Researcher: The target is a YraN family protein from a Phycisphaerae bacterium: MLLQSLFSGTNNSRSTTAKRIGNFGEQFASKYLNRAGWAIISRNLHFGHDELDILALDPSRKNLVIIEVRTTASGGAPERTVTHKKRRALSRIARALKSEAQQHNCRLRVDIITIRIVANTHEIRHFKAVAVV

The starting binder is a nanobody, numbered sequentially along its chain: QVQLVETGGGLVQAGGSLRLSCAASGNISSIFIMGWYRQAPGKQRELVAAIFSRGRKIYADSVQGRFTISRDNAKNAVYLQMNSLTPEDTAVYFCNAILKLRRRPPPIGMYWGQGTQVTVSS

Predicted starting complex, target first:
């Protein structure tokens, strides 16, 4: 039920397909994080109008991490698609959480996970401690 | 050793209300986040609402405006007031806390309750 479900033709619009690809990418990222010993706090959070893909504690439990997940089925380099607007949104969320994390001796960090879907496979890359403004 | 004990689940008719409560006990130094997650049959566990130690609240889109989370830091307790319930709210609701124990050295950890069933009938 992997890539075949992403491209099923029964109700396929570009908006619907892009949403399914994004949701599939977040599932892959979550499995990767679980296998790597992360504790996922939440997925698909909202801070006002800003969206947060994954909030988690890293395996050391010293970092509260905001994780942006970028997915493509086109074979491009999804890590290079993080826009200036998105970086600003991530920065706003990070500022809102920084004092909370510090109060509990936990550092705030932003990571990017990229998922590239190619045929019946996928490639995961994890970019840690990405600078946002 | 940490225990999270949920109360307040049960059966309610659509349009009704329920109030869930959860208290954390054990050798706890501080609680960073408390919240509620839910899992319906065949679905992944999802966040419903969370509240940070300084009072910031987070809600899932599906419950915004209908559910209210609150916290009593003195009791290490979190509450979820659920109004305008629909059958889509039927799930096992889990209390969750991100907290530090008084042990040394005390890393922050994530802890779960056993869950309480909420069933909304039409």
């Amino acid at each position: 039920m992997l890539l075949q479900s992403l491209f099923s033709g029964t109700n396929n619009s570009r908006s619907t397909t892009a949403k399914r690809i994004g949701n599939f990418g977040e599932q892959f990222a979550s499995k990767y994080l679980n296998r790597a010993g992360w504790a996922i706090i939440s997925r698909n959070l909202h801070f006002g109008h800003d969206e947060l893909d994954i909030l988690a504690l890293d395996p050391s439990r010293k970092n509260l991490v905001i994780i942006e997940v970028r997915t493509t089925a086109s074979g491009g380099a999804p890590e290079r698609t993080v826009t200036h607007k998105k970086r600003r949104a991530l920065s706003r969320i990070a500022r809102a959480l920084k004092s909370e994390a510090q109060q509990h001796n936990c550092r705030l960090r932003v990571d990017i996970i990229t998922i590239r879907i190619v045929a019946n496979t996928h490639e995961i890359r994890h970019f840690k401690a990405v600078a946002v403004v | 050793q940490v225990q999270l004990v949920e109360t307040g689940g049960g059966l309610v008719q659509a349009g009704g209300s329920l109030r869930l409560s959860c208290a954390a006990s054990g050798n706890i130094s501080s609680i960073f986040i408390m919240g509620w997650y839910r899992q319906a049959p065949g679905k992944q566990r999802e966040l419903v609402a969370a509240i940070f130690s300084r009072g910031r609240k987070i809600y899932a889109d599906s419950v915004q405006g209908r559910f209210t989370i609150s916290r009593d830091n003195a009791k290490n307790a979190v509450y979820l007031q659920m109004n305008s319930l629909t059958p889509e709210d039927t799930a096992v609701y889990f209390c969750n806390a991100i907290l530090k124990l008084r042990r040394r050295p005390p890393p922050i950890g994530m802890y779960w309750g056993q869950g309480t069933q909420v069933t909304v009938s039409s």

Where do they meet?

Modeller: On the target's helix around L97, E100 and H104, and on neighboring strands carrying I41, L45, F47, L57 and L64. The binder's CDR1 and CDR2 loops face the helix, while CDR2, CDR3 and the framework reach the strands. Every structure and outcome here comes from prediction, with nothing measured in a lab.

Researcher: What does F32Y do in CDR1?

Modeller: F32 rests against the target's L64, E100 and H104. The design ranks far worse, with no reliable pose. The added hydroxyl may be hard to accommodate in this partly nonpolar spot.

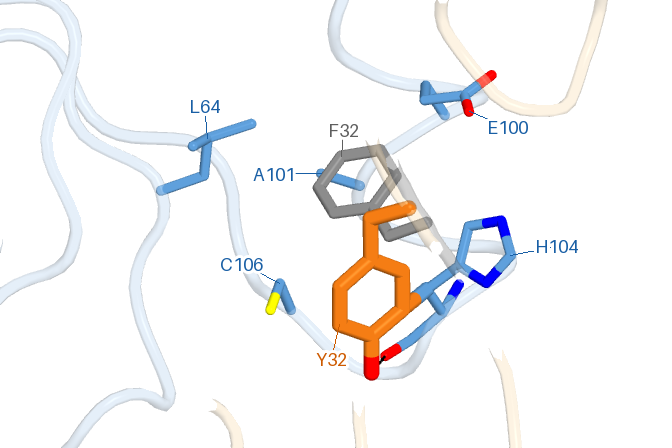
F32Y beside the target's L64, E100 and H104, with the old side chain gray, the new one orange and target residues blue. Each close-up shows one of several predicted models, with close polar atoms joined by dashes; the text goes by what most predictions agree on, which may be fewer bonds.

Researcher: And I108F, in CDR3?

Modeller: I108 touches the target's L57 and R61. The change is expected to help, giving a new running best. The ring lies against the target's H104 instead, and reaching that helix may outweigh a lost hydrogen bond between binder Q44 and target R43.

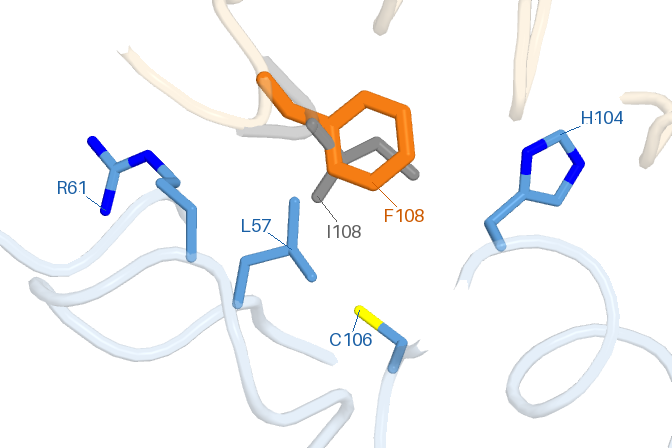
I108F with the target's L57, R61, H104 and C106.

Researcher: What about R54L, in CDR2?

Modeller: R54 lies along the target's S99, E100 and Q103, its backbone hydrogen-bonding to E100. This ranks better and is carried forward. Leucine keeps those contacts, and binder G55 gains a backbone bond to E100. A compact, nonpolar side chain seems sufficient here.

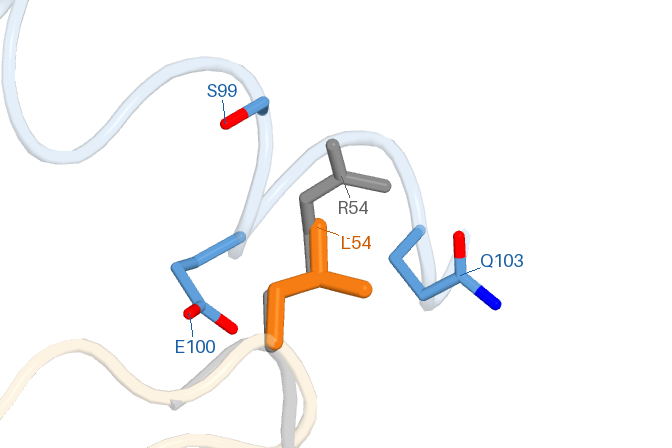
R54L with the target's S99, E100 and Q103.

Researcher: How does F52L fare, also in CDR2?

Modeller: F52 covers the target's L97 and E100. The calculation strongly disfavors the change and finds no dependable pose. Leucine probably fills less of the space than the flat ring does.

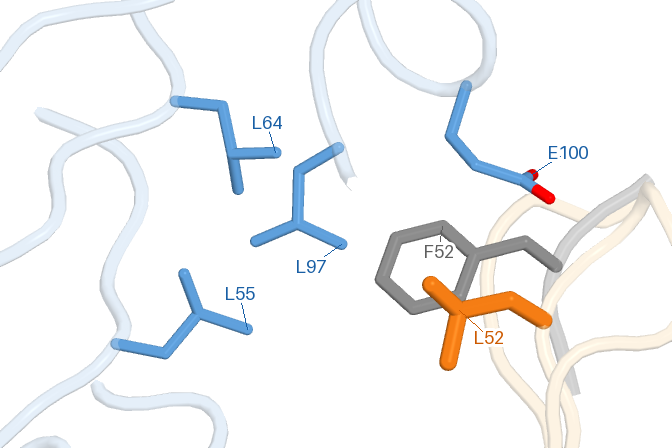
F52L near the target's L64, L97 and E100.

Researcher: What does F32Y do on the current running best?

Modeller: F32 now contacts the target's E100, A101, H104 and C106. The design ranks far worse, again without a trustworthy pose. The hydroxyl seems unwelcome in both settings.

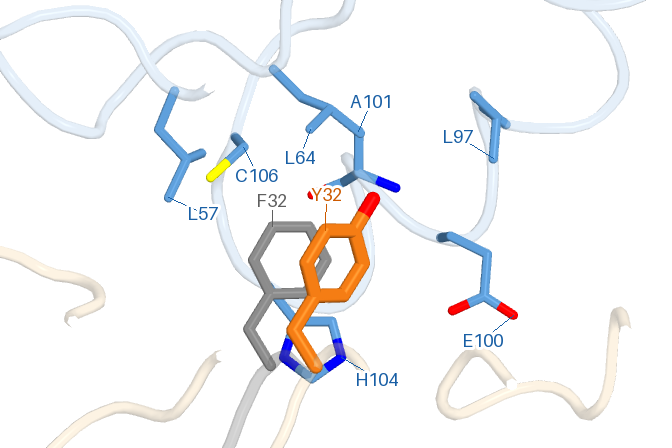
F32Y near the target's E100, A101, H104 and C106.

Researcher: And F52Y?

Modeller: F52 still sits on the target's L97 and E100. The change is expected to hurt badly, and the placement becomes uncertain. The ring survives, so the likely cost is burying a hydroxyl among nonpolar side chains.

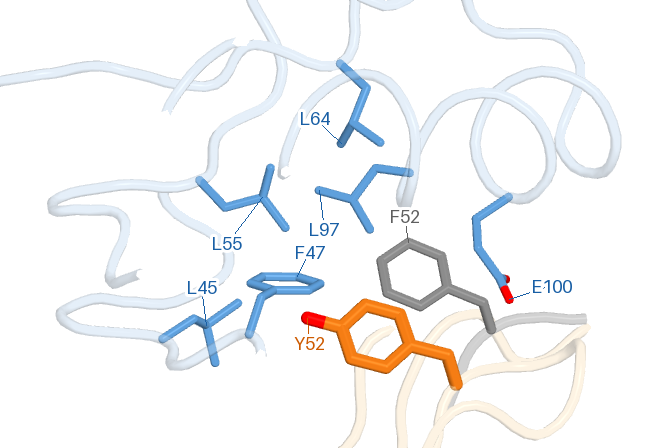
F52Y near the target's F47, L55, L97 and E100.

Researcher: What about S30N, Y59D and P107F together?

Modeller: Each old residue only grazes the target: S30 at H104, Y59 at L45, and P107 at S60 and R61. The modelled interaction gets much weaker. Yet N30 hydrogen-bonds to the target's H104, D59 pairs backbones with its H46, and F107 leans on its R61. These contacts don't explain the drop, and no single change can be blamed.

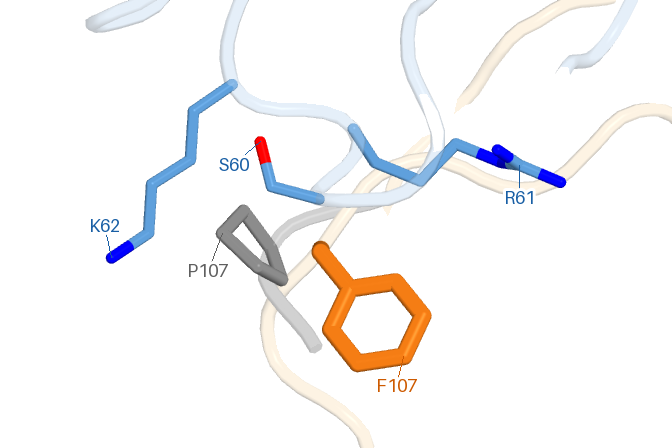
P107F with the target's S60, R61 and K62.

Researcher: And F52G with R56I and F108P?

Modeller: F52 covers the target's L97 and E100, and F108 meets its H104. R56 touches the target's F47, A96 and E100, hydrogen-bonding to the latter two. This ranks far worse, with no credible pose. Losing the ring at 52 is a plausible cause, though the changes aren't separated.

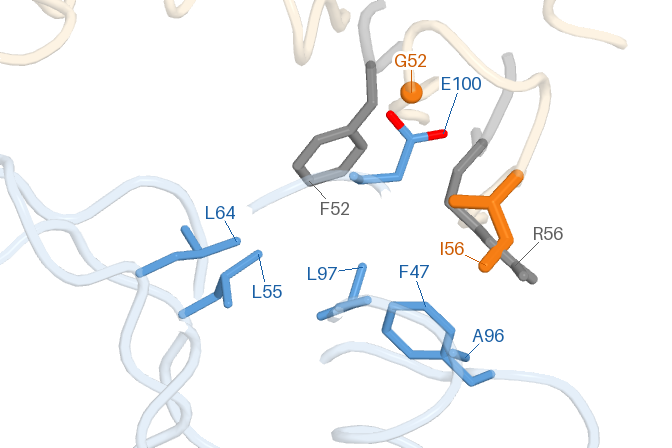
R56I and F52G near the target's F47, A96, L97 and E100.

Researcher: What does I33F do in CDR1?

Modeller: I33 just brushes the target's I41. The design is strongly disfavored by the calculation. F33 settles against I41, but binder F32 loses the target's A101, and binder G55 and R56 lose contacts with its E100. The bulkier residue may shift the loops on the helix.

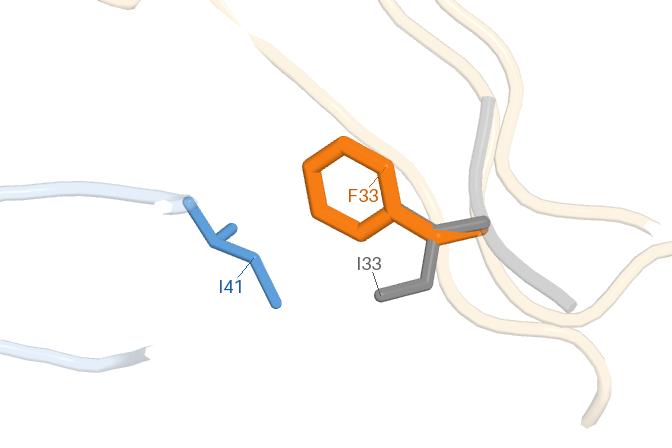
I33F with the target's I41.

Researcher: How about F108L?

Modeller: F108 rests on the target's H104. The ranking is about level, so phenylalanine stays. Leucine contacts the target's C106 instead, suggesting that this position doesn't need an aromatic ring.

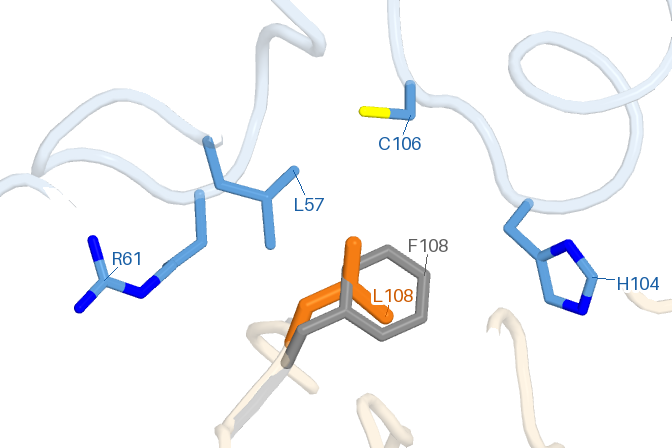
F108L with the target's L57, H104 and C106.

Researcher: And I31K, in CDR1?

Modeller: I31 makes only glancing contact with the target's H104. The design ranks worse. Lysine is just as peripheral, and binder S53 even gains a hydrogen bond to the target's E100, so the contacts offer no explanation.

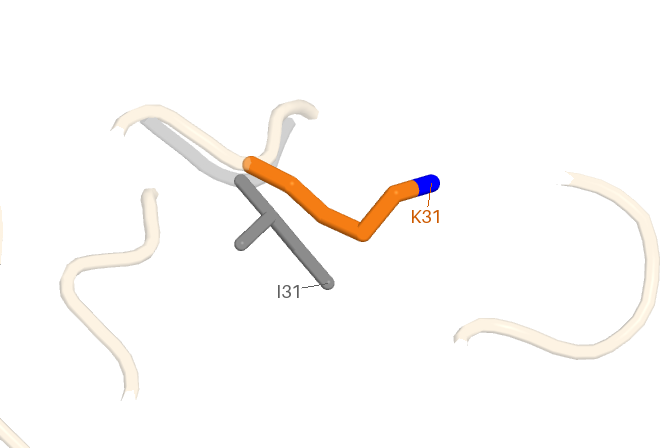
I31K, with no target residue close enough to draw.

Researcher: What happens with L54Y?

Modeller: L54 lies along the target's S99, E100 and Q103. The modelled interaction gets much weaker. Tyrosine hydrogen-bonds to Q103 but leaves S99, while binder G55 and R56 lose their backbone bonds to E100. The rigid ring may push the loop out of position.

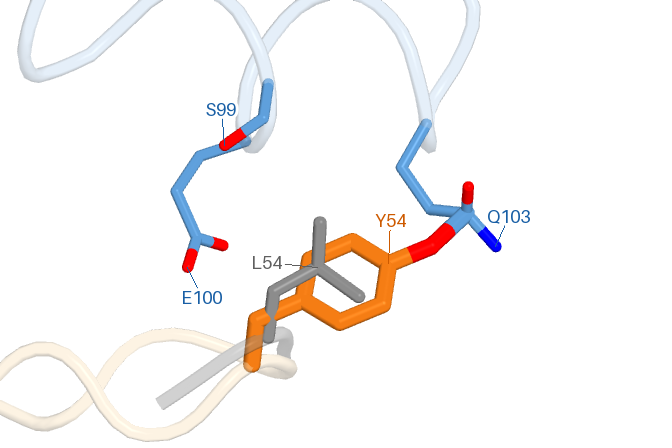
L54Y with the target's S99, E100 and Q103.

Researcher: What about F32L, R56V and F108L together?

Modeller: F32 touches the target's E100, A101, H104 and C106, R56 its F47, A96 and E100, and F108 its H104. The calculation favors this design, which becomes the running best. L32 keeps E100 and H104, V56 keeps F47 and E100, and L108 meets L57 and C106. Binder F52 also reaches the target's L64, so smaller side chains may allow closer seating. F108L alone is neutral, which points to the other changes or the combination.

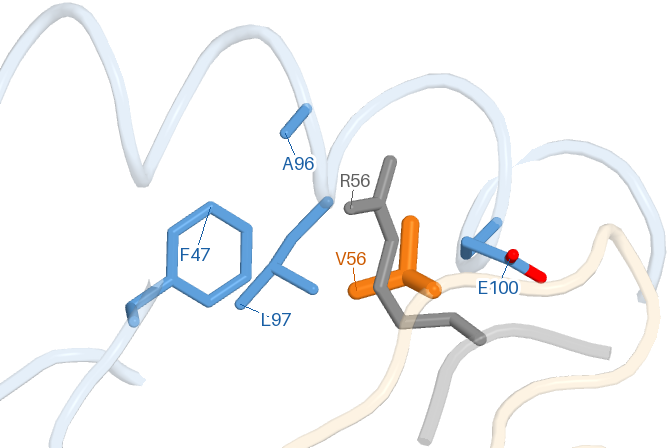
R56V with the target's F47, A96, L97 and E100.

Researcher: And L32Y, V56R and Y59I?

Modeller: L32 contacts the target's E100 and H104, V56 its F47 and E100, and Y59 skims its H46. The set is expected to hurt greatly. Y32 hydrogen-bonds to the target's A101 backbone, R56 trades F47 and E100 for A96, and I59 has no lasting contact. Binder S30 loses its hydrogen bond to H104. Tyrosine at 32 is a suspect, given its earlier showing, but isn't isolated here.

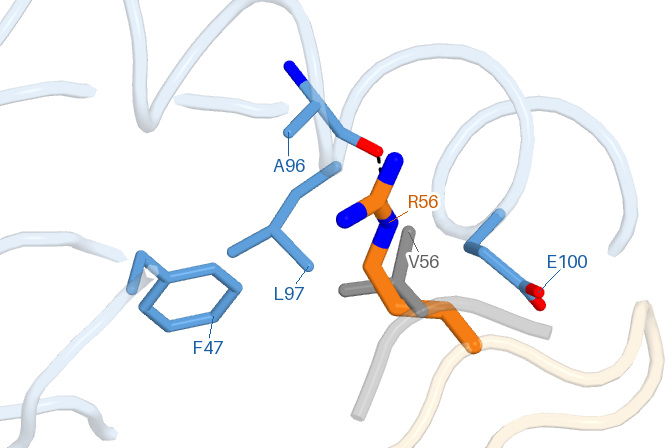
V56R with the target's F47, A96, L97 and E100.

Researcher: How do S30P, F52L and I58P fare?

Modeller: S30 hydrogen-bonds to the target's H104, F52 covers its L64, L97 and E100, and I58 touches its L45. The design ranks far worse. P30 loses the hydrogen bond, L52 keeps only E100, and P58 touches L45 and F47. Binder G55 and V56 let go of E100. Losing the ring's packing probably contributes, although prolines could also distort the backbone.

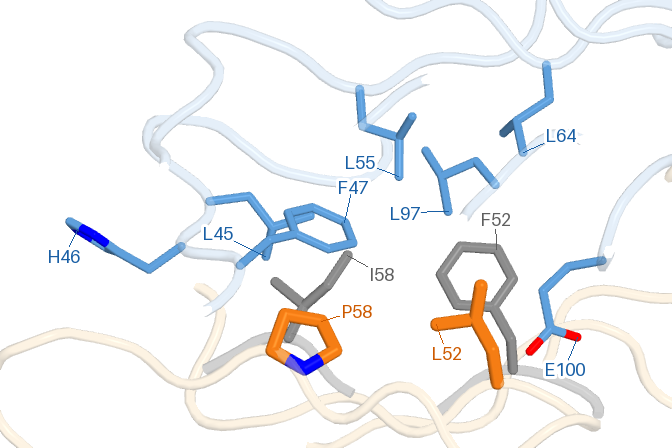
F52L and I58P near the target's L45, F47, L64, L97 and E100.

Researcher: What about G109D, in CDR3?

Modeller: G109 has no persistent contact with the target. The change is disfavored by the calculation. Aspartate finds no partner either, and binder F52 loses the target's L64. Glycine may permit a useful loop shape, but the contacts leave the cause unclear.

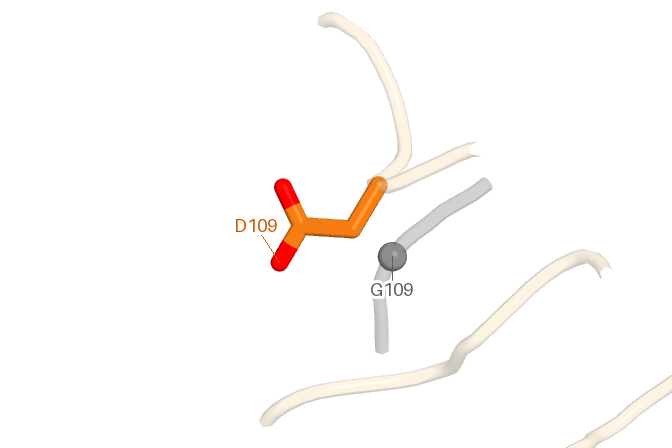
G109D, with the old binder laid onto the new pose and no target residue close enough to draw.

Researcher: And V56Y, Y59F and L108G?

Modeller: V56 contacts the target's F47 and E100, Y59 skims its H46, and L108 rests on its L57 and C106. The modelled interaction gets far weaker. Y56 keeps F47 but swaps E100 for A96, F59 has no stable contact, and G108 only grazes the target's A39 and I40. Binder I98 also loses L57. Lost packing and the missing backbone bond to E100 may both contribute.

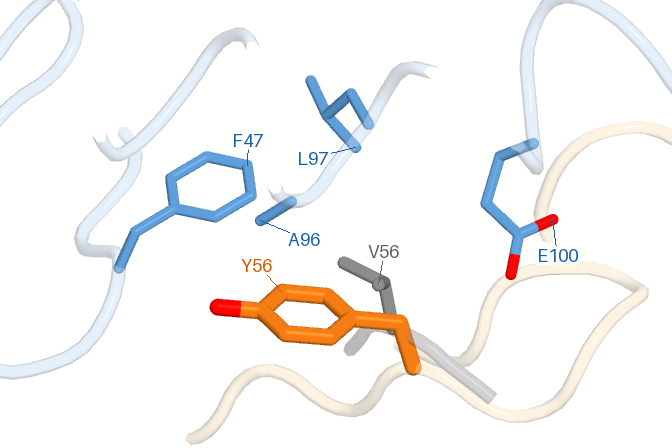
V56Y with the target's F47, A96, L97 and E100.

Researcher: Which design comes out best overall?

Modeller: The one carrying F32L, R54L, R56V and I108L relative to the start. It ranks far better than the starting binder, and its interface is predicted with confidence.

Its sequence is: QVQLVETGGGLVQAGGSLRLSCAASGNISSILIMGWYRQAPGKQRELVAAIFSLGVKIYADSVQGRFTISRDNAKNAVYLQMNSLTPEDTAVYFCNAILKLRRRPPPLGMYWGQGTQVTVSS

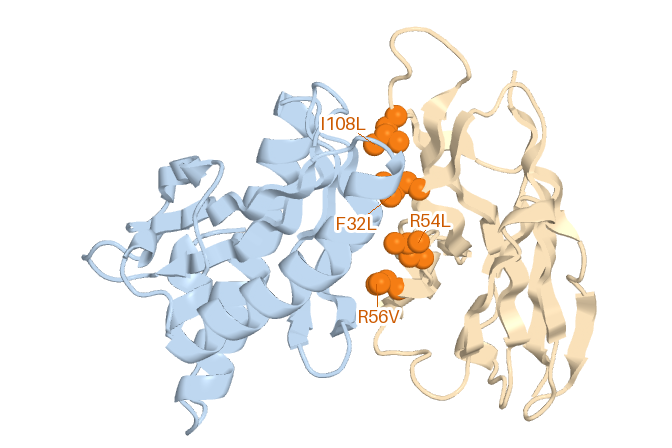
The whole final complex, with the target pale blue, the binder pale orange and the side chains that differ from the start as orange spheres.

Researcher: So what does this target want from a binder?

Modeller: The predictions favor nonpolar side chains around a CDR2 loop that hydrogen-bonds to the target's E100, largely through the backbone of binder positions 53 to 56. At binder position 52 they favor phenylalanine, covering the target's L64, L97 and E100. At 54 they favor leucine along the helix, and at 108 leucine or phenylalanine near the target's H104 and C106. Leucine at 32 and valine at 56 suit the helix and the target's F47, though their support comes from a combined change.

The best design also keeps binder S30 and S53 hydrogen-bonded to the target's H104, and binder Y37, L47, I58, D61, I98 and M110 against the strands.

The predictions disfavor tyrosine at binder positions 32, 52 and 54, leucine at 52, phenylalanine at 33, and charges replacing I31 or G109. They favor preserving the fit around the target's E100 over adding a contact that disturbs it.